# Designing a minibinder against a DUF2268 protease

The target is a DUF2268 domain-containing putative Zn-dependent protease from Bacillota.

Target sequence: NQITNEITPELELISSDSFWSECTETVRKSLHLFREHDVNLNVSDYLFTILLGNPNSPSLMLNEGYSGDGGIPGYILCTFVPNEYTIPRMKAALAHECNHNVRYQFIQWDHTVTLGELIVSEGLAENFATSIFGENLLGPWVSKTTMEMLNRRIKPVLKEQ

Starting binder: MRFRPVRSDRDLDRFLERFVEAAALIEDDGRDDLVKERLRRILDMAGVNVVHLEDGPRRYVVEFLLMDGSRAVLEVDKPRRRR

The two are predicted to dock like this:
């Protein structure tokens, strides 16, 4: 079990007040966009955190080093291994999970979830993040091919909302 | 609305406990596979490796290493759903 005492630029960044202020502003902006579109949120107090991920985790590294869970209303979690790829994408990841966080205030997410519902849910969250940050920061949860498929099937439904 | 980051180790432990408790309560029919999946994702992505995960009759018990090498134990009561 090796523990290094070196502080990398990445660790210094994620410890900074500036980084956490930017993340807090991202969460605020993401949730306020729902209010701007007349979504009455049931939760008024949102806690979020960002954890350093285990670089030896196979599942995390298959997601290119970062992941999140916004499925519990009022609680937003993102995890990442800090590097040149993940750091710029963390704000988009937070926005992605904020979309889940809002949606699950109004729909039940439990054992009855179908694969189709899961695909739609991830596509909606990623499309929301894209509307804020652009496609250049899309995460690994939906491959480019999967996103093209979802855009053809899901964007018309989103516009009908 | 309030938007608060959780940054300290003590507040993080409390956040994770509440997050996992809330996830456990979402399961509608007493099935815990979605809760276990969320637990597994959180633990897999925490700063160091999961040392122990117990799926007991009344609770989940998880032990994992934090980034500073210390151990954390998280215990979550399973939901008791009868409707």
């Amino acid at each position: 079990n090796q523990i290094t005492n070196e502080i990398t630029p990445e660790l210094e960044l994620i410890s900074s007040d500036s980084f956490w202020s930017e993340c807090t502003e991202t969460v605020r902006k993401s949730l306020h966009l729902f209010r701007e579109h007349d979504v009455n949120l049931n939760v008024s107090d949102y806690l979020f955190t960002i954890l350093l991920g285990n670089p030896n985790s196979p599942s995390l590294m298959l997601n290119e080093g970062y992941s999140g869970d916004g499925g519990i209303p009022g609680y937003i979690l993102c995890t990442f291994v800090p590097n040149e790829y993940t750091i710029p994408r963390m704000k988009a990841a937070l926005a992605h999970e904020c979309n889940h966080n809002v949606r699950y205030q109004f729909i039940q997410w439990d054992h009855t979830v179908t694969l189709g519902e899961l695909i739609v849910s991830e596509g909606l969250a990623e499309n929301f993040a894209t509307s804020i940050f652009g496609e250049n920061l899309l995460g690994p949860w939906v491959s480019k091919t999967t996103m093209e498929m979802l855009n053809r099937r899901i964007k018309p439904v989103l516009k009908e909302q | 609305m309030r938007f608060r980051p959780v940054r300290s180790d003590r507040d993080l432990d409390r956040f994770l406990e509440r997050f996992v408790e809330a996830a456990a309560l979402i399961e509608d029919d007493g099935r815990d596979d979605l809760v276990k999946e969320r637990l597994r994702r959180i633990l897999d992505m925490a700063g160091v490796n999961v040392v122990h995960l117990e799926d007991g009759p009344r609770r989940y018990v998880v032990e994992f290493l934090l980034m500073d090498g210390s151990r954390a134990v998280l215990e979550v009561d399973k939901p008791r759903r009868r409707r």

All structures and effects described here come from computation, and none has been measured in an experiment.

## Trial 1: R7L

The binder's R7 forms a salt bridge with target D17, hydrogen-bonds to the S15 backbone and rests against W20. What does the swap R7L do?

Predicted affinity falls, and the binder can no longer be placed reliably. Leucine can make neither polar bond, so arginine probably serves as an anchor. The starting design remains the current lead.

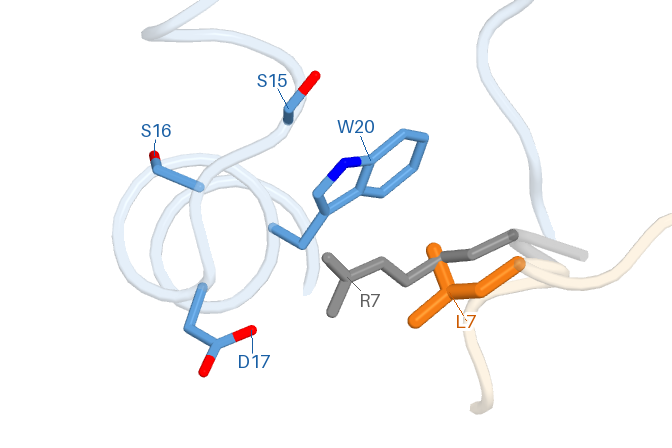
R7L near target S15, D17 and W20, with the old side chain gray, the new one orange and target residues blue. Only one of the repeated predictions is pictured each time, with dashes for its possible hydrogen bonds; some don't hold up in repeat predictions, and the text doesn't count them.

## Trial 2: A46M

In the binder's second helix, A46 only grazes target L52, G53 and N54. Does the longer side chain of A46M matter?

Predicted affinity holds steady. Methionine reaches target L51, but this hydrophobic contact apparently adds little, and the swap is dropped.

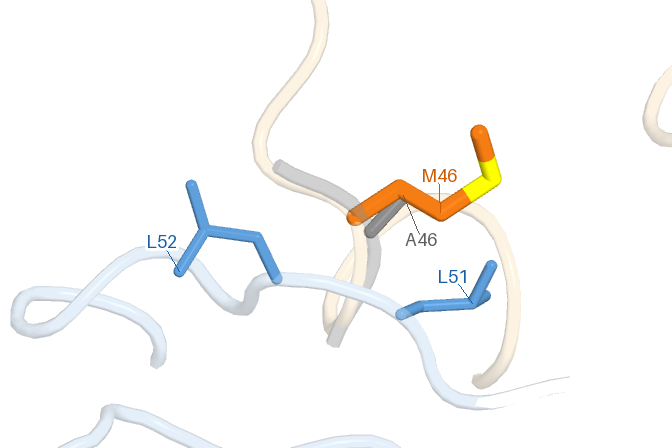
A46M beside target L51 and L52.

## Trial 3: R2H/M67I

Binder R2 pairs its backbone with target S44 and Y46 and touches D45, while binder M67 meets target L52. How does R2H/M67I fare?

There is no real change in predicted affinity, so neither swap stays. Histidine preserves the pairing and hydrogen-bonds to target D45; isoleucine makes no lasting contact. Backbone bonds may matter more than the side chain at position 2.

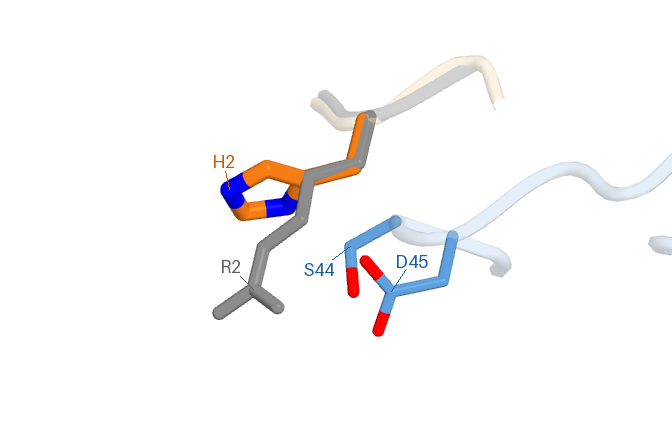
R2H beside target S44 and D45.

## Trial 4: F3I

On the binder's first strand, F3 lies against target V27, R28, L31, H32 and Y46. What happens with the smaller side chain of F3I?

Predicted affinity rises, making this the current lead. Isoleucine keeps target V27, R28 and L31, trading H32 and Y46 for F48. A branched aliphatic group, well suited to strands, probably fits between the target's helix and strand better than a ring.

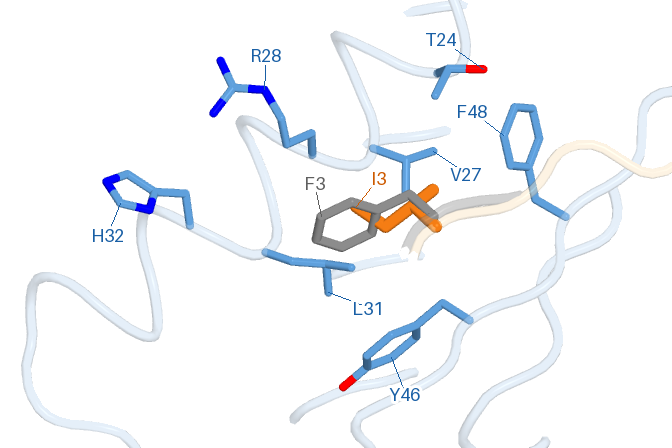
F3I among target V27, R28, L31, H32, Y46 and F48.

## Trial 5: I26R

I26, in the binder's first helix, touches target I72 and D110. What comes of adding a charge with I26R?

The swap raises predicted affinity and joins the current lead. Arginine lies along target P73 and hydrogen-bonds to the backbone of Y104 and I107. Its length and polar tip likely reach carbonyls that isoleucine cannot engage.

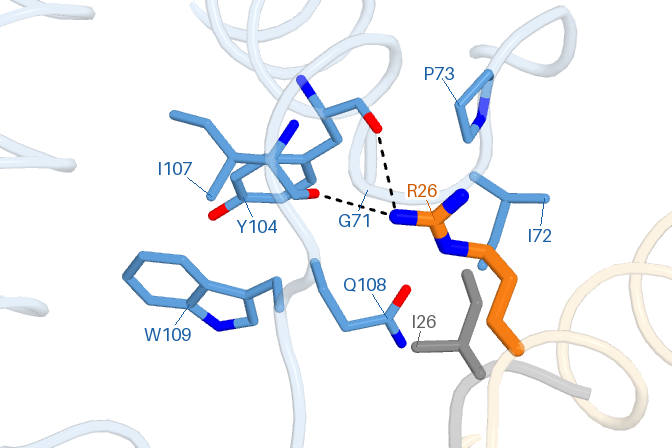
I26R near target I72, P73, Y104 and I107.

## Trial 6: A23S/D28E/M45I

Binder A23 touches target I72, and binder D28 brushes H111. Binder M45 meets target S59, L60 and S67, with a backbone bond to N54. Where does A23S/D28E/M45I lead?

Predicted affinity falls sharply, and all three are discarded. Serine only skims target I72, and glutamate finds no partner. Isoleucine retains N54 and L60 but exchanges S59 and S67 for T79. Methionine's flexibility may be missed, though no single swap can be blamed.

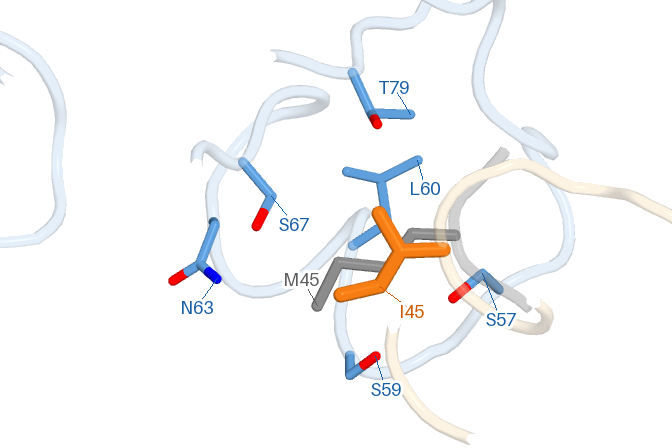
M45I among target S59, L60, S67 and T79.

## Trial 7: V6L/L12T/L34F

Binder V6 runs along target L47, F48 and T49, binder L12 touches L51, and binder L34 touches H111. Does V6L/L12T/L34F shift the balance?

Predicted affinity stays about level, and the current lead stands. L6 keeps its backbone bonds, T12 still meets target L51, and F34 lets go of H111. New contacts from binder S8 may offset losses elsewhere.

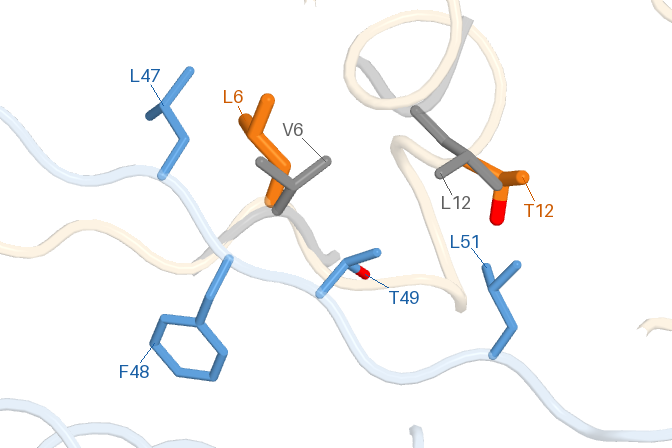
V6L and L12T along target L47, F48, T49 and L51.

## Trial 8: M1L/F15Y

Binder M1 contacts target L31, H32, R35 and Y46. Binder F15 sits on target L47, F48, T49, Y75 and L77. What follows from M1L/F15Y?

A steep fall in predicted affinity rules the pair out. Leucine exchanges target H32 and Y46 for L41 and S44. Tyrosine hydrogen-bonds to the target's I76 backbone but loses F48 and L77. Its hydroxyl may disturb a largely hydrophobic patch, though either swap could be responsible.

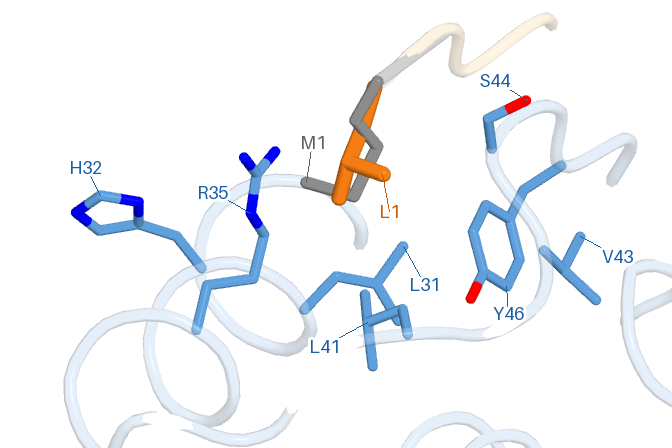
M1L among target L31, H32, R35, L41, S44 and Y46.

## Trial 9: R2K/F15Q/R18A

Binder R2 pairs with the target's strand, binder F15 covers the patch around target L47 and L77, and binder R18 leans on target Y75. What about R2K/F15Q/R18A?

Predicted affinity falls a long way, with no dependable binding position, and the swaps are dropped. Replacing the central ring with a polar amide is a plausible cause, perhaps compounded by shortening R18.

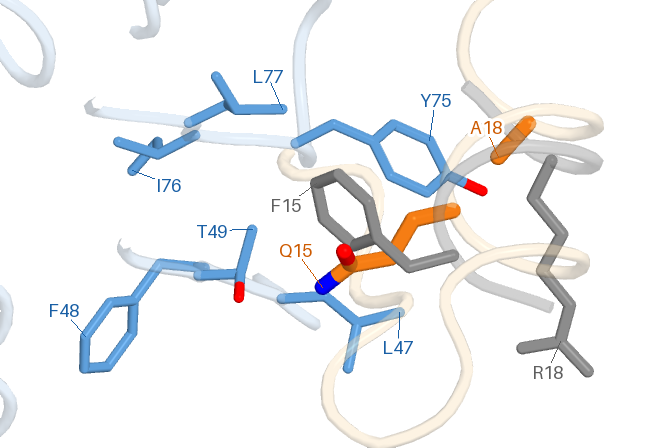
F15Q and R18A near target L47, Y75 and L77, with the variant laid onto the earlier design's pose.

## Trial 10: G30L

G30 lies in a binder loop and has no stable contact with the target. Does G30L make a difference?

It does: predicted affinity falls heavily, so glycine stays. Leucine makes no stable contact either, and binder V6, A22 and L34 each lose one. Direct contacts do not explain this; the loop may need a backbone shape that glycine allows.

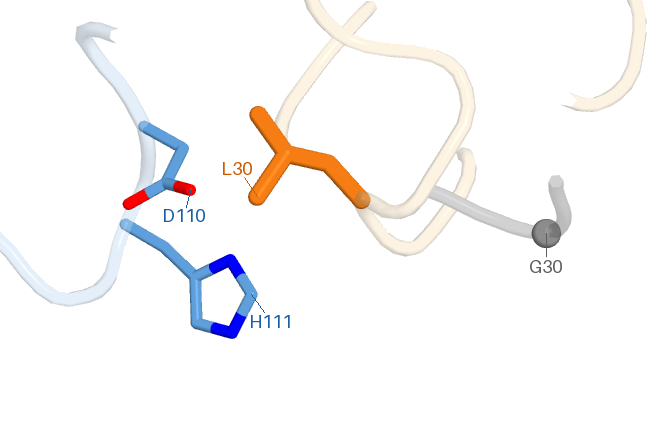
G30L near target D110 and H111, with the old binder laid onto the new pose.

## Trial 11: F15W/R26Y/R38S

Binder F15 occupies its hydrophobic patch, binder R26 bonds to the backbone of target Y104 and I107, and binder R38 forms a salt bridge with D69 and touches I72. How does F15W/R26Y/R38S compare?

Predicted affinity falls far below the current lead's, and none is kept. Tryptophan loses target F48, while tyrosine and serine both disengage. Losing two arginines' polar bonds is a likely cost, inseparable here from the larger ring.

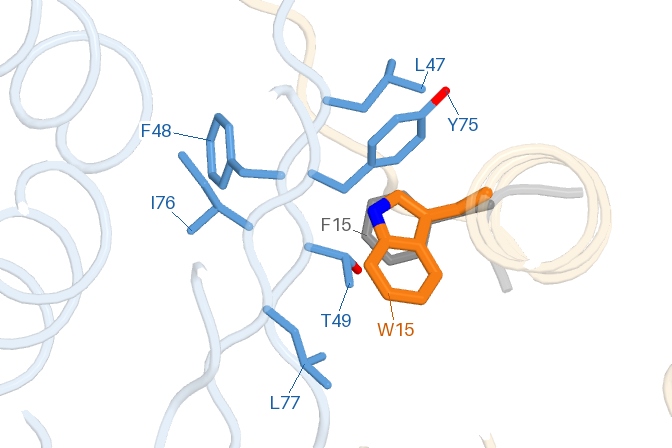
F15W over target L47, F48, T49, Y75 and L77.

## Trial 12: R4T/F19L/M67A

Binder R4 pairs with the backbone of target Y46 and F48 and touches L47. Binder F19 meets target D69, I72 and Y75, while binder M67 now has no steady partner. What does R4T/F19L/M67A bring?

Predicted affinity rises, and all three enter the current lead. Threonine preserves the strand contacts, leucine trades target D69 for L77, and alanine remains unengaged. Threonine's preference for strands and leucine's hydrophobic fit may both help, but the credit cannot be divided.

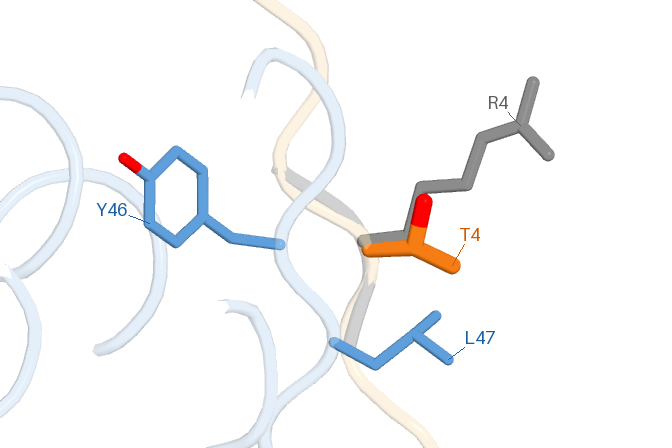
R4T beside target Y46 and L47.

## Trial 13: R2L/I3F

Binder R2 bonds to the backbone of target S44 and Y46, and binder I3 nestles among T24, V27, R28, L31 and F48. What happens with R2L/I3F?

Down goes predicted affinity, leaving the current lead in place. Leucine maintains the pairing, while phenylalanine regains target H32 and Y46 at the expense of T24 and F48. Given trial 4, the returning ring is the likelier cause.

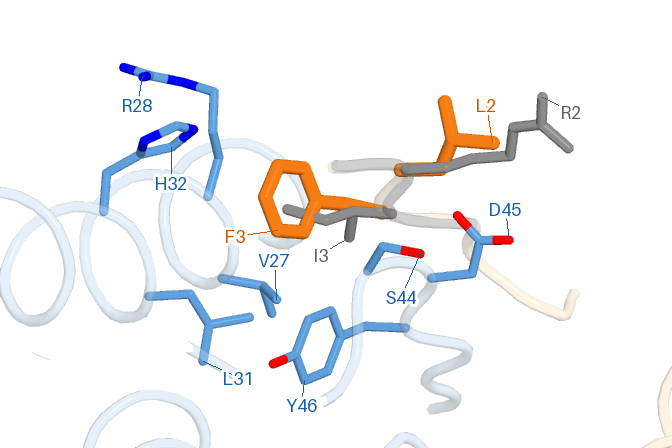
R2L and I3F near target V27, L31, H32, D45 and Y46.

## Trial 14: D29T/M45N

Binder D29 hydrogen-bonds to target H111 but sits near the like-charged D110. Binder M45 now spans target S67, G68, D69 and L77, with a backbone bond to T79. What is the net effect of D29T/M45N?

Predicted affinity falls steeply, and both are set aside. Threonine removes the repulsion but also the hydrogen bond. Asparagine touches target T79 and bonds to the N54 backbone, giving up methionine's broad coverage. Either loss could matter.

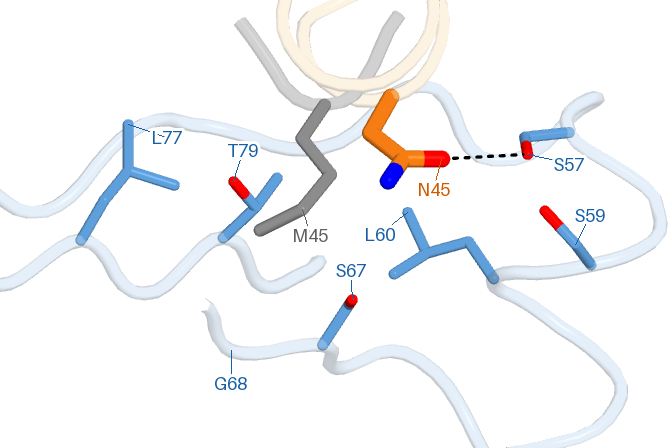
M45N among target S67, G68, L77 and T79.

## Trial 15: L12Q/I42R

Binder L12 rests on target L51, and binder I42 hardly reaches D69 and L77. How do the polar replacements L12Q/I42R perform?

With a rise in predicted affinity, this becomes the current lead. Glutamine keeps target L51 and adds hydrogen bonds to T49 and the I50 backbone, while arginine forms a salt bridge with D69. Both plausibly satisfy nearby polar groups, though neither is tested alone.

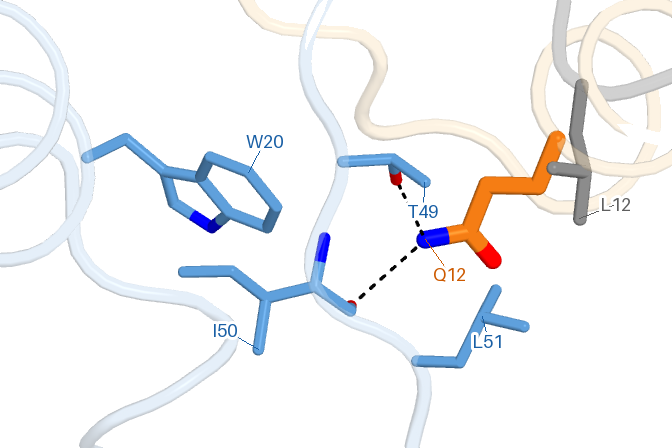
L12Q beside target T49, I50 and L51.

## Trial 16: R38Q/R42K/A67V

Binder R38 now touches target H111, binder R42 pairs with D69, and binder A67 meets L52. Does R38Q/R42K/A67V change much?

The fall in predicted affinity is large, and the swaps are dropped. Glutamine still touches target H111, lysine retains the salt bridge, and valine just grazes L51. Binder E27 loses its hydrogen bonds to target H111, which may contribute, but the contacts explain the size poorly.

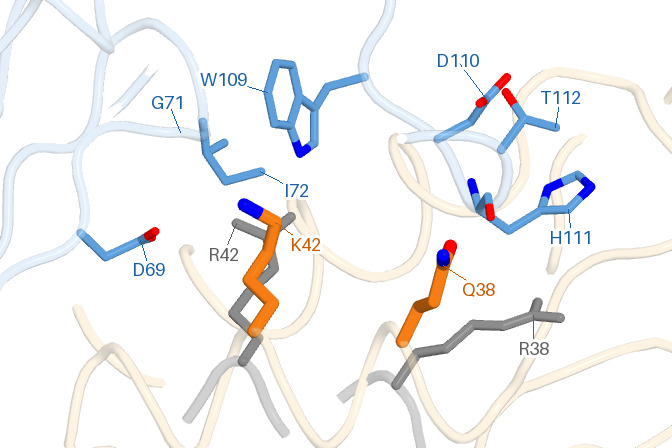
R38Q and R42K near target D69, I72 and H111.

## Trial 17: L19Y

Binder L19 lies against target I72 and Y75. What does the ring and hydroxyl of L19Y do?

Predicted affinity is essentially unchanged, so leucine stays. Tyrosine adds target L77 and a hydrogen bond to D69, but losses at binder F15 and E27 may cancel the gain.

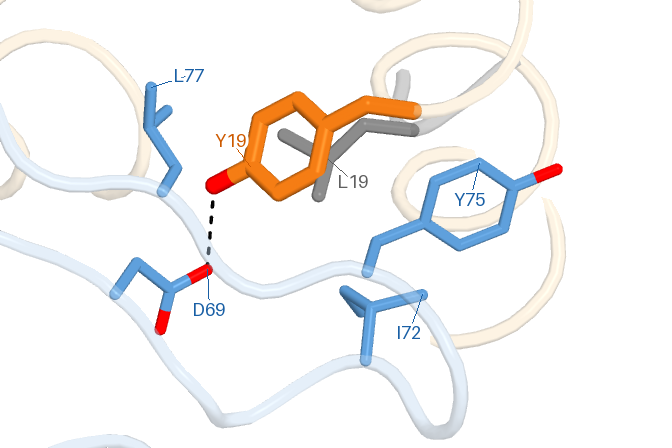
L19Y among target D69, I72, Y75 and L77.

## What this target wants

The best design comes from trial 15. It carries F3I/R4T/L12Q/F19L/I26R/I42R/M67A, and its predicted affinity is far above the start's.

Final binder: MRITPVRSDRDQDRFLERLVEAAALREDDGRDDLVKERLRRRLDMAGVNVVHLEDGPRRYVVEFLLADGSRAVLEVDKPRRRR

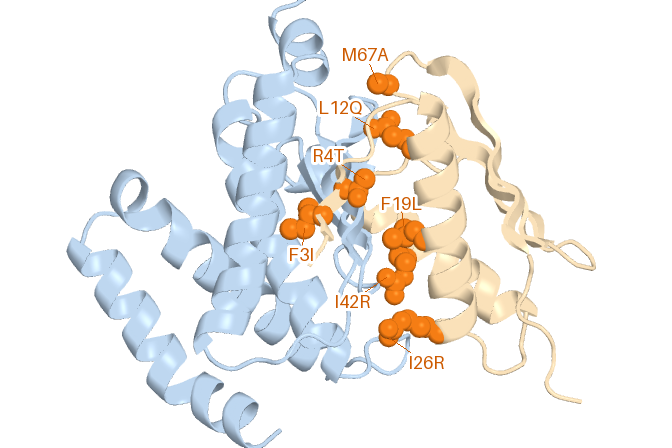
The final complex, with the target pale blue, the binder pale orange and the changed side chains as orange spheres.

The predictions favor backbone pairing between binder positions 2, 4 and 6 and the target stretch from S44 to T49. Isoleucine suits position 3 better than phenylalanine, and arginine belongs at 7, facing target D17.

In the binder's helices, they favor phenylalanine at 15 over target L47, Y75 and L77, leucine or tyrosine at 19, and arginine at 26 near target P73. Glutamine at 12 and arginine at 42 work as a pair of swaps, engaging target T49 and D69.

Avoid leucine in place of binder R7 or G30. Every variant that replaces binder F15, R38 or M45 also has much lower predicted affinity, although always alongside other swaps. An extra contact alone, as with A46M or L19Y, need not improve the prediction.